The target was an Sm domain-containing protein from Pleistophoridae.

Target sequence: MFDLYKSFIRRRIKVKLNDNSSIEGDLISIDGYLNLALQHVLFYEEGIAEPFVFISCLVKGSNVDYIALR

Starting binder sequence: MIAVDSIEDLVRFVDEVPDELRASGDRRRRASYDYVTDRRRVRVIVDARLTDDGEIEYEIEVIEDDEPAFVARMRSRRDAERLLRYIEDQLDR

A model of the two together, with the target as the first chain:
């Protein structure tokens, strides 16, 4: 499973968080605990269409529900 | 680093810090808020940095139980304030 996620490095991904918010961004790094570093980030609150725009973010893997390619 | 007593104080820091940085010649200022209950210990840190292009870059870090849970960097004052309000709502749950 971790090796599959390494293939996402430098790809645009969607990250669904446990609270139903979502993050779209370019994956920079991922570790075996699914801690993620992203760039060029759009962060969407559940039910709100206007995203936050971040230069970068770090997300603790314990908050991640799933990760998908865009 | 300035310790404050509420998320609203962090929002005020975000509002005021650009003028303070530009007036002082300092490149960076930081403020933090600790939310502590019987079951949770959360620290929210706002770092504001004057970049070489004269703009302000904000970094907001959420530390839960001494581990970073979320960090975000942004240039939008509006998004920094929105994120702090979002964090405040998450703390109330």
């Amino acid at each position: 499973m971790f090796d599959l996620y390494k293939s996402f490095i430098r790809r645009r991904i969607k990250v669904k968080l446990n609270d139903n918010s979502s993050i779209e961004g370019d994956l920079i790094s991922i570790d075996g605990y699914l801690n993620l570093a992203l760039q060029h980030v759009l962060f969407y609150e559940e039910g709100i269409a206007e995203p936050f725009v971040f230069i970068s973010c770090l997300v603790k893997g314990s908050n991640v529900d799933y990760i998908a390619l865009r | 680093m300035i310790a404050v007593d509420s998320i609203e104080d962090l929002v005020r820091f975000v509002d005021e810090v650009p003028d303070e940085l530009r007036a002082s010649g300092d490149r960076r200022r930081r403020a933090s808020y600790d939310y502590v209950t019987d079951r949770r210990r959360v620290r929210v840190i706002v770092d504001a940095r004057l970049t070489d292009d004269g703009e302000i870059e904000y970094e907001i870090e959420v530390i839960e139980d001494d581990e970073p849970a979320f960090v975000a960097r942004m240039r939008s004052r509006r998004d920094a304030e929105r994120l702090l309000r979002y964090i405040e709502d998450q703390l109330d749950r």

All structures and binding effects described here were computed, and none was measured.

In round 1, the model indicated that p.Phe70Tyr + p.Asp79Arg left binding about level with the starting design, which remained the reference. On the binder's fourth strand, Tyr70 kept target Phe54 and Cys57 but lost Val59; on its second helix, Arg79 gave up the contacts with target Phe52 and Val53. The binder shifted and formed new backbone hydrogen bonds, which may have compensated.

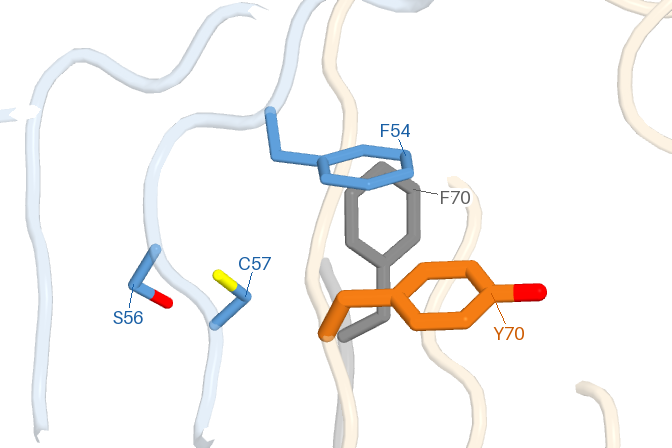
Substitution p.Phe70Tyr near target Phe54, Ser56 and Cys57, with the old binder laid onto the new pose (old side chain gray, new orange, target residues blue). Only one of the repeated predictions is pictured each time, with dashes for its possible hydrogen bonds; the text follows the consensus of the predictions, so the two can differ.

With p.Glu57Lys + p.Asp79Ala in place in round 2, predicted binding fell. Lys57 still rested against target Ile55, although binder Arg73 no longer did. Ala79 lost the aspartate's packing against target Phe52 and its hydrogen bond to the Val53 backbone, a bond that a methyl group cannot supply.

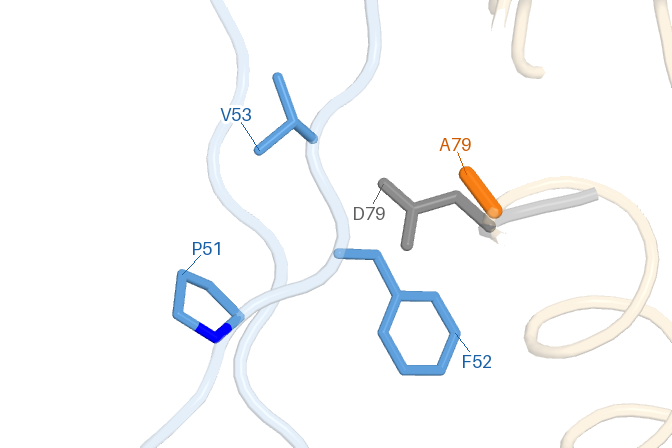
Substitution p.Asp79Ala beside target Pro51, Phe52 and Val53.

For p.Ala72Val + p.Arg78Asn, round 3 computed much weaker binding. Val72 added target Cys57 to its contact with Phe54, while the short, neutral Asn78 lost the salt bridge to target Glu50. Crowding by the branched valine, the missing charge, or both could have been responsible.

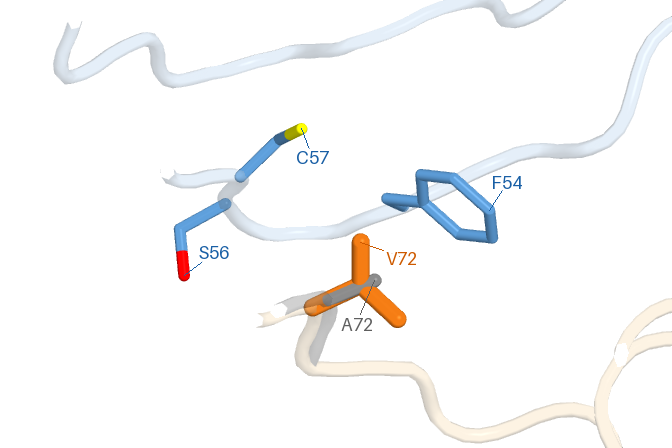
Substitution p.Ala72Val beside target Phe54, Ser56 and Cys57.

As a result of p.Phe70Leu + p.Arg73Met in round 4, predicted affinity decreased sharply. Phe70 had lain against target Phe54, Cys57 and Val59, whereas leucine only grazed Leu58, suggesting that hydrophobicity alone could not replace the ring. Met73 preserved the backbone pairing with target Ile55 and Ser56 but lost arginine's side-chain contacts with both.

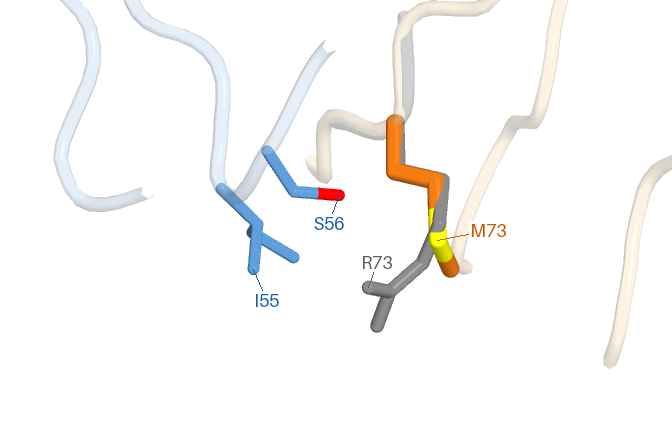
Substitution p.Arg73Met opposite target Ile55 and Ser56.

In round 5, the model indicated that p.Glu67Leu + p.Arg73Tyr greatly weakened the interface. Uncharged Leu67 lost the salt bridge to target Lys60 and found no lasting contact in exchange. Tyr73 kept the backbone pairing, but its side chain lay against target Ser56, where arginine had hydrogen-bonded to that residue and also reached Ile55.

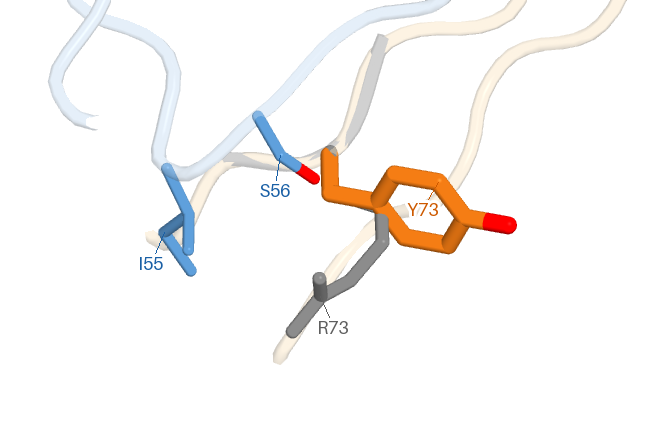
Substitution p.Arg73Tyr opposite target Ile55 and Ser56.

With p.Phe70Tyr + p.Arg82Asp in place in round 6, predicted binding fell steeply. The binder could not be placed reliably, so its new contacts were unknown. Arg82 had lain against target Phe52 and hydrogen-bonded to the backbone of Glu50 and Pro51; aspartate could not donate those bonds and might have been repelled by Glu50.

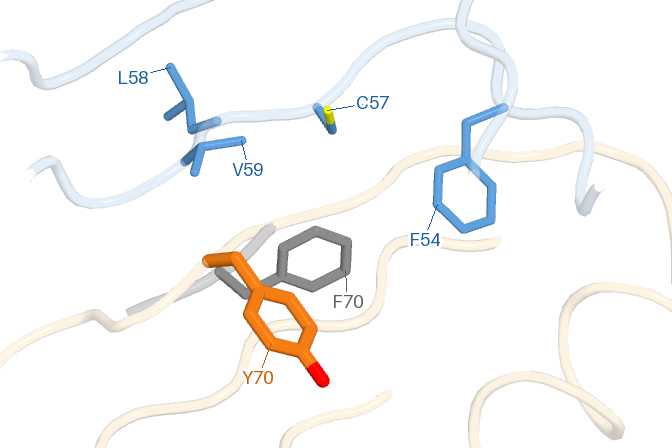
Substitution p.Phe70Tyr with target Phe54, Cys57, Leu58 and Val59.

Round 7 computed essentially unaltered binding for p.Ala69Ile + p.Val71Ala, and the reference was retained. Both positions kept their backbone hydrogen bonds, to target Lys60 and Leu58 respectively, and Ala71 still touched Leu58. Ile69 added packing against target Lys60, perhaps offsetting binder Phe70's lost contacts with target Cys57 and Val59.

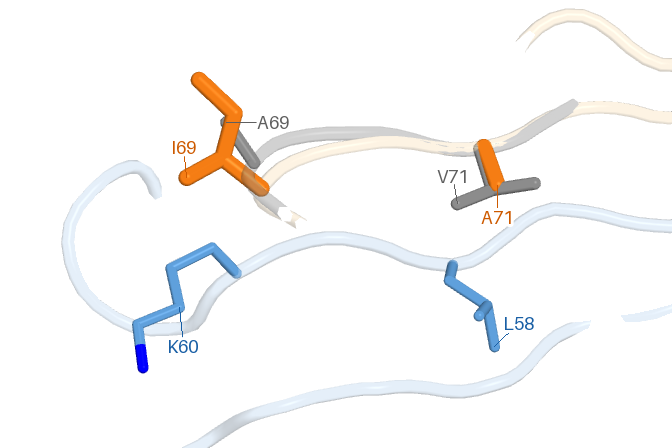
Substitutions p.Ala69Ile + p.Val71Ala opposite target Leu58 and Lys60.

As a result of p.Val71Ser + p.Leu83Phe in round 8, predicted affinity increased, and this design became the reference. Phe83 retained leucine's contacts with target Phe52 and Phe54 and also reached Phe43, as binder Phe70 now did. Ser71 kept only the backbone hydrogen bond to target Leu58. The enlarged aromatic cluster seemed the likelier source of the gain, although the substitutions were not tested separately.

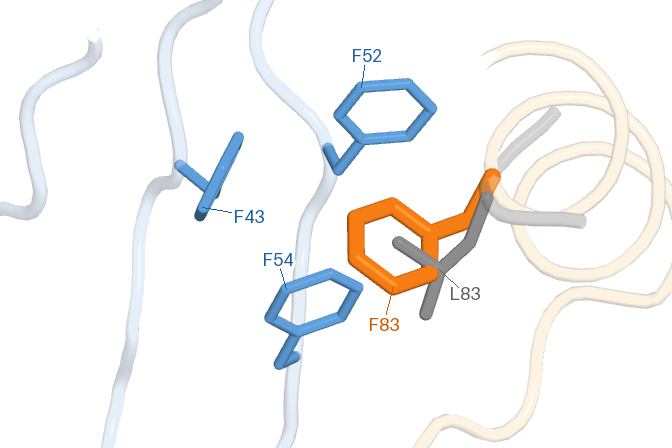
Substitution p.Leu83Phe among target Phe43, Phe52 and Phe54.

In round 9, the model indicated that p.Ala69Val + p.Tyr86Phe strengthened the interface, and both were carried into the new reference. Val69 added packing against target Lys60 to its backbone hydrogen bond. Phe86 stayed against target Phe43 and Glu45 but lost contact with Phe52 and the hydrogen bond to Asp19. That bond may have done little to repay the cost of stripping water from the hydroxyl.

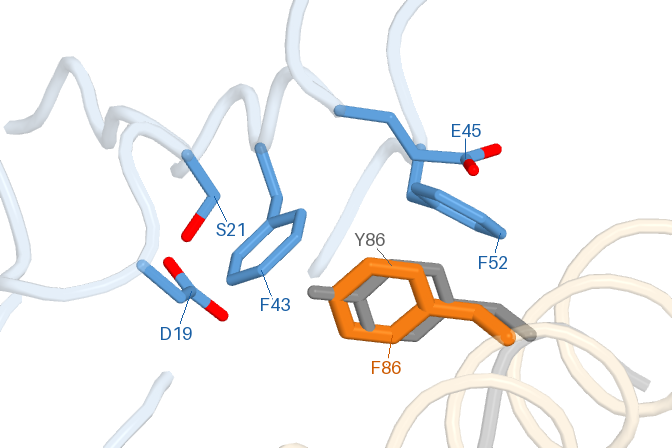
Substitution p.Tyr86Phe near target Asp19, Phe43, Glu45 and Phe52.

With p.Phe70His + p.Phe86Leu in place in round 10, predicted binding fell markedly. The smaller, more polar His70 lost target Phe43, Phe54, Cys57 and Val59 and merely brushed Asn63, while binder Val69 separated from target Lys60. Leu86 kept its partners and added target Phe52, which made position 70 the more probable cause.

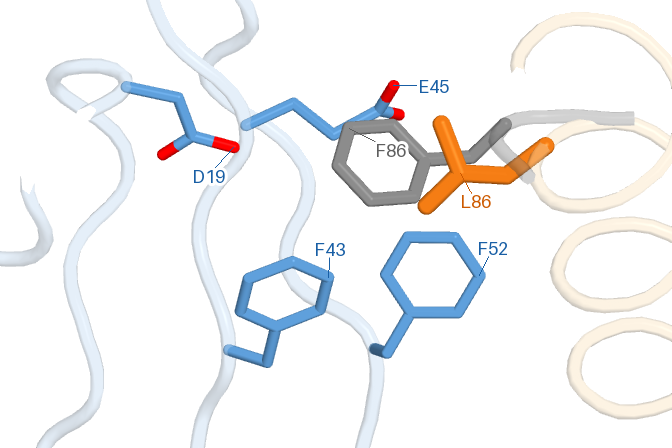
Substitution p.Phe86Leu near target Asp19, Phe43, Glu45 and Phe52.

For p.Phe70Tyr + p.Arg78Gln, round 11 computed far weaker binding. Tyr70 touched target Leu17 and Phe43 but left Phe54, Cys57 and Val59, and binder Phe83 lost target Phe43. Accommodating a hydroxyl may have disturbed the nonpolar cluster, although Gln78 also gave up the salt bridge to target Glu50.

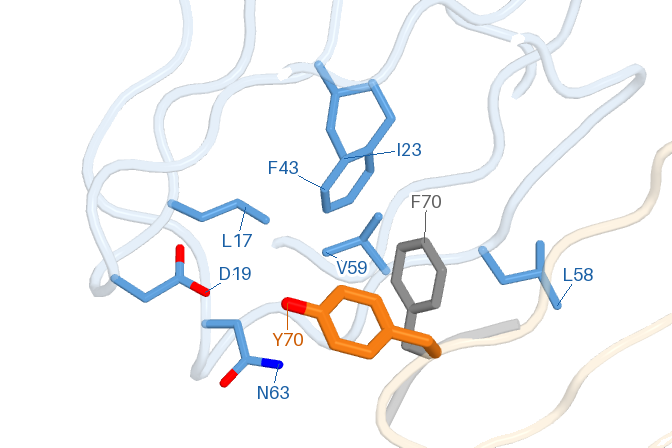
Substitution p.Phe70Tyr amid target residues including Leu17, Ile23, Phe43 and Val59.

After p.Arg78Leu + p.Arg82Gln in round 12, predicted affinity held, and the reference was unchanged. Gln82 lay against target Phe52 as arginine had, and binder Phe86 gained a contact with the same ring. Leu78 made no persistent contact, implying that the salt bridge to target Glu50 was dispensable here and might not alone explain the losses in rounds 3 and 11.

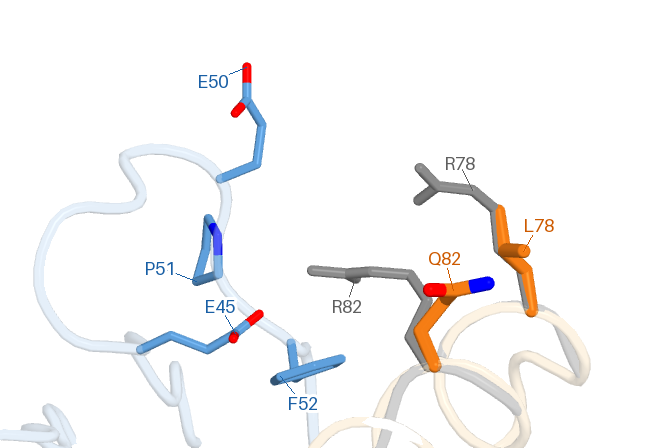
Substitutions p.Arg78Leu + p.Arg82Gln near target Glu45, Glu50, Pro51 and Phe52.

In round 13, the model indicated that p.Phe70Ile + p.Arg82Phe severely weakened the interface. Of Phe70's partners, Ile70 retained only target Cys57, whereas Phe82 preserved the contact with target Phe52. As with leucine, a branched aliphatic side chain appeared unable to span the surface covered by the flat ring at position 70.

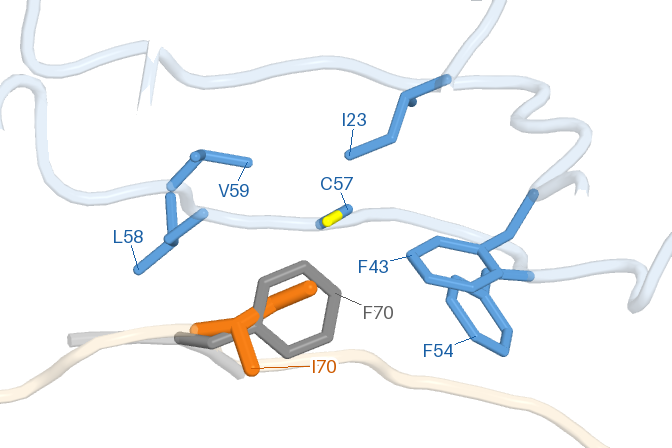
Substitution p.Phe70Ile amid target residues including Phe43, Phe54, Cys57 and Val59.

With p.Phe83Leu + p.Gln90Leu in place in round 14, predicted binding fell. Position 90 only skimmed target Asp19 before and after. Restoring Leu83 removed its contact with target Phe43, and binder Phe70 lost target Phe43, Phe54 and Cys57. This suggested that Phe83 both engaged the target and helped to seat Phe70.

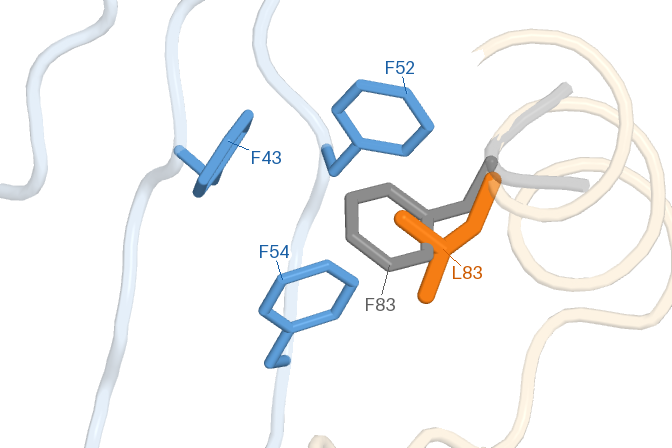
Substitution p.Phe83Leu among target Phe43, Phe52 and Phe54.

Round 15 computed roughly unaltered binding for p.Glu67Gln + p.Arg73Leu, and neither was carried forward. Gln67 lost the salt bridge but stayed against target Lys60. Leu73 lost the side-chain hydrogen bond to target Ser56 but kept the backbone pairing and the packing against Ile55. Set beside round 5, this suggested that packing mattered more than charge at these positions.

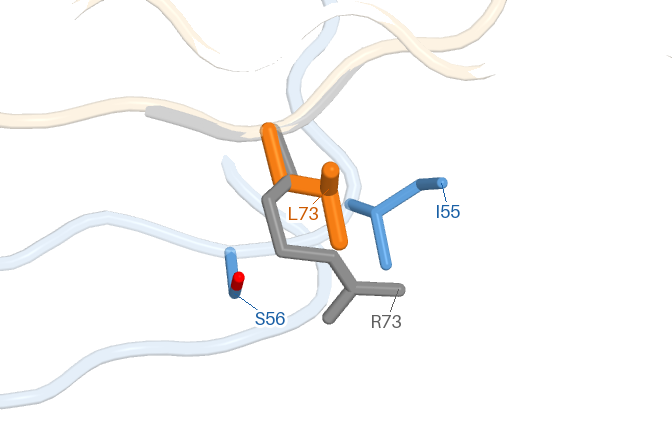
Substitution p.Arg73Leu opposite target Ile55 and Ser56.

As a result of p.Arg73Trp + p.Arg78Asn in round 16, predicted affinity decreased. Trp73 kept the backbone pairing and the contact with target Ile55, but the side-chain bond to target Ser56 and the salt bridge from position 78 to target Glu50 disappeared. Each loss had been tolerated in another round, so the contacts did not fully explain the decline.

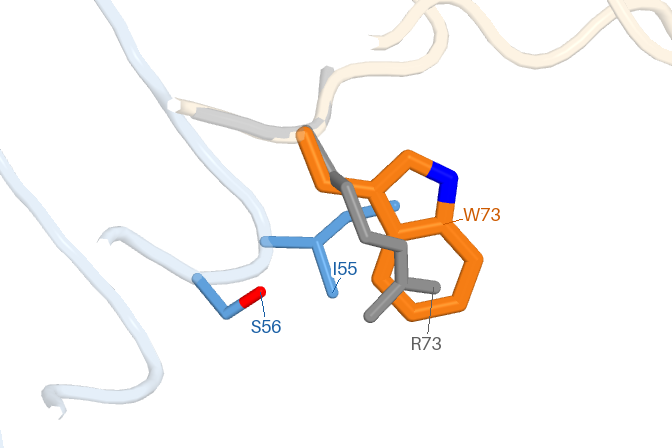
Substitution p.Arg73Trp opposite target Ile55 and Ser56.

In round 17, the model indicated that p.Phe70Tyr + p.Met74Arg greatly weakened the interface, and no dependable arrangement of the complex emerged. Both original residues had lain against target Phe54. Introducing a hydroxyl and a positive charge beside this nonpolar surface plausibly made it harder to bury.

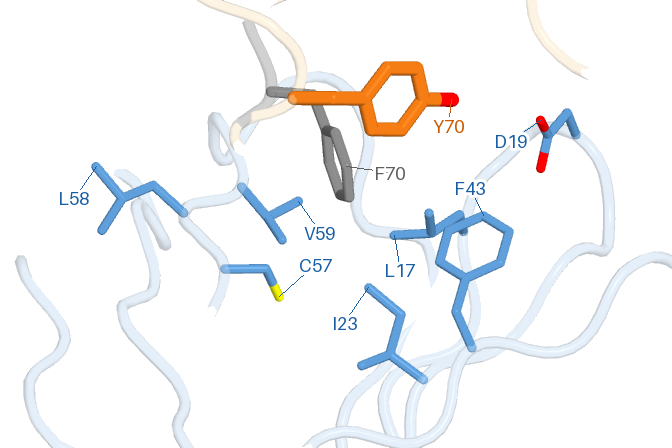
Substitution p.Phe70Tyr, with the variant laid onto the earlier design's pose, near target residues including Phe43, Cys57 and Val59.

The best design overall was that of round 9, carrying p.Ala69Val + p.Val71Ser + p.Leu83Phe + p.Tyr86Phe. It was predicted to bind better than the starting design, and its interface was modelled with confidence.

Final binder sequence: MIAVDSIEDLVRFVDEVPDELRASGDRRRRASYDYVTDRRRVRVIVDARLTDDGEIEYEIEVIEDDEPVFSARMRSRRDAERFLRFIEDQLDR

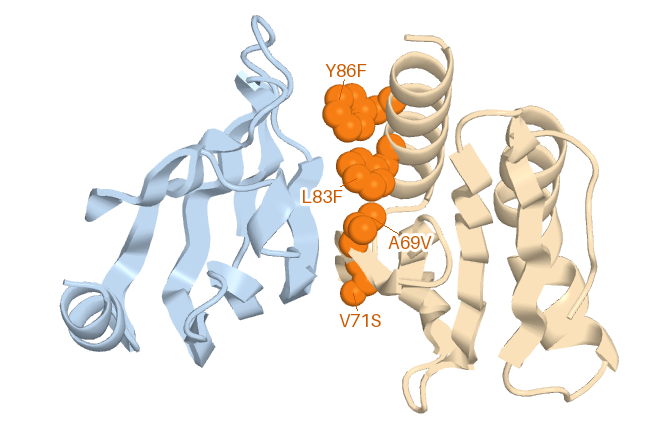
The final complex, with the target pale blue, the binder pale orange and the side chains that differ from the start shown as orange spheres.

Taken together, the predictions favored a binder that paired a strand with the target and covered the adjacent hydrophobic surface with aromatic rings. Binder positions 69, 71 and 73 supplied backbone hydrogen bonds to target Lys60, Leu58, Ser56 and Ile55. Their side chains could vary: valine or isoleucine at 69 added packing, small residues sufficed at 71, and arginine or leucine suited 73. Binder Phe70, Phe83 and Phe86, supported by Ala72, Met74 and Asp79, covered the patch around target Phe43, Phe52 and Phe54. The salt bridges from binder positions 67 and 78 each appeared expendable in some combinations.

The predictions most consistently disfavored replacing binder Phe70: leucine, isoleucine and histidine all accompanied large losses, as did tyrosine except once, when the binder shifted. Designs carrying Val72, Arg74, Ala79 or Asp82, methionine or an aromatic residue at 73, or a return to Leu83 were also disfavored, although the pairing of substitutions left each individual contribution uncertain.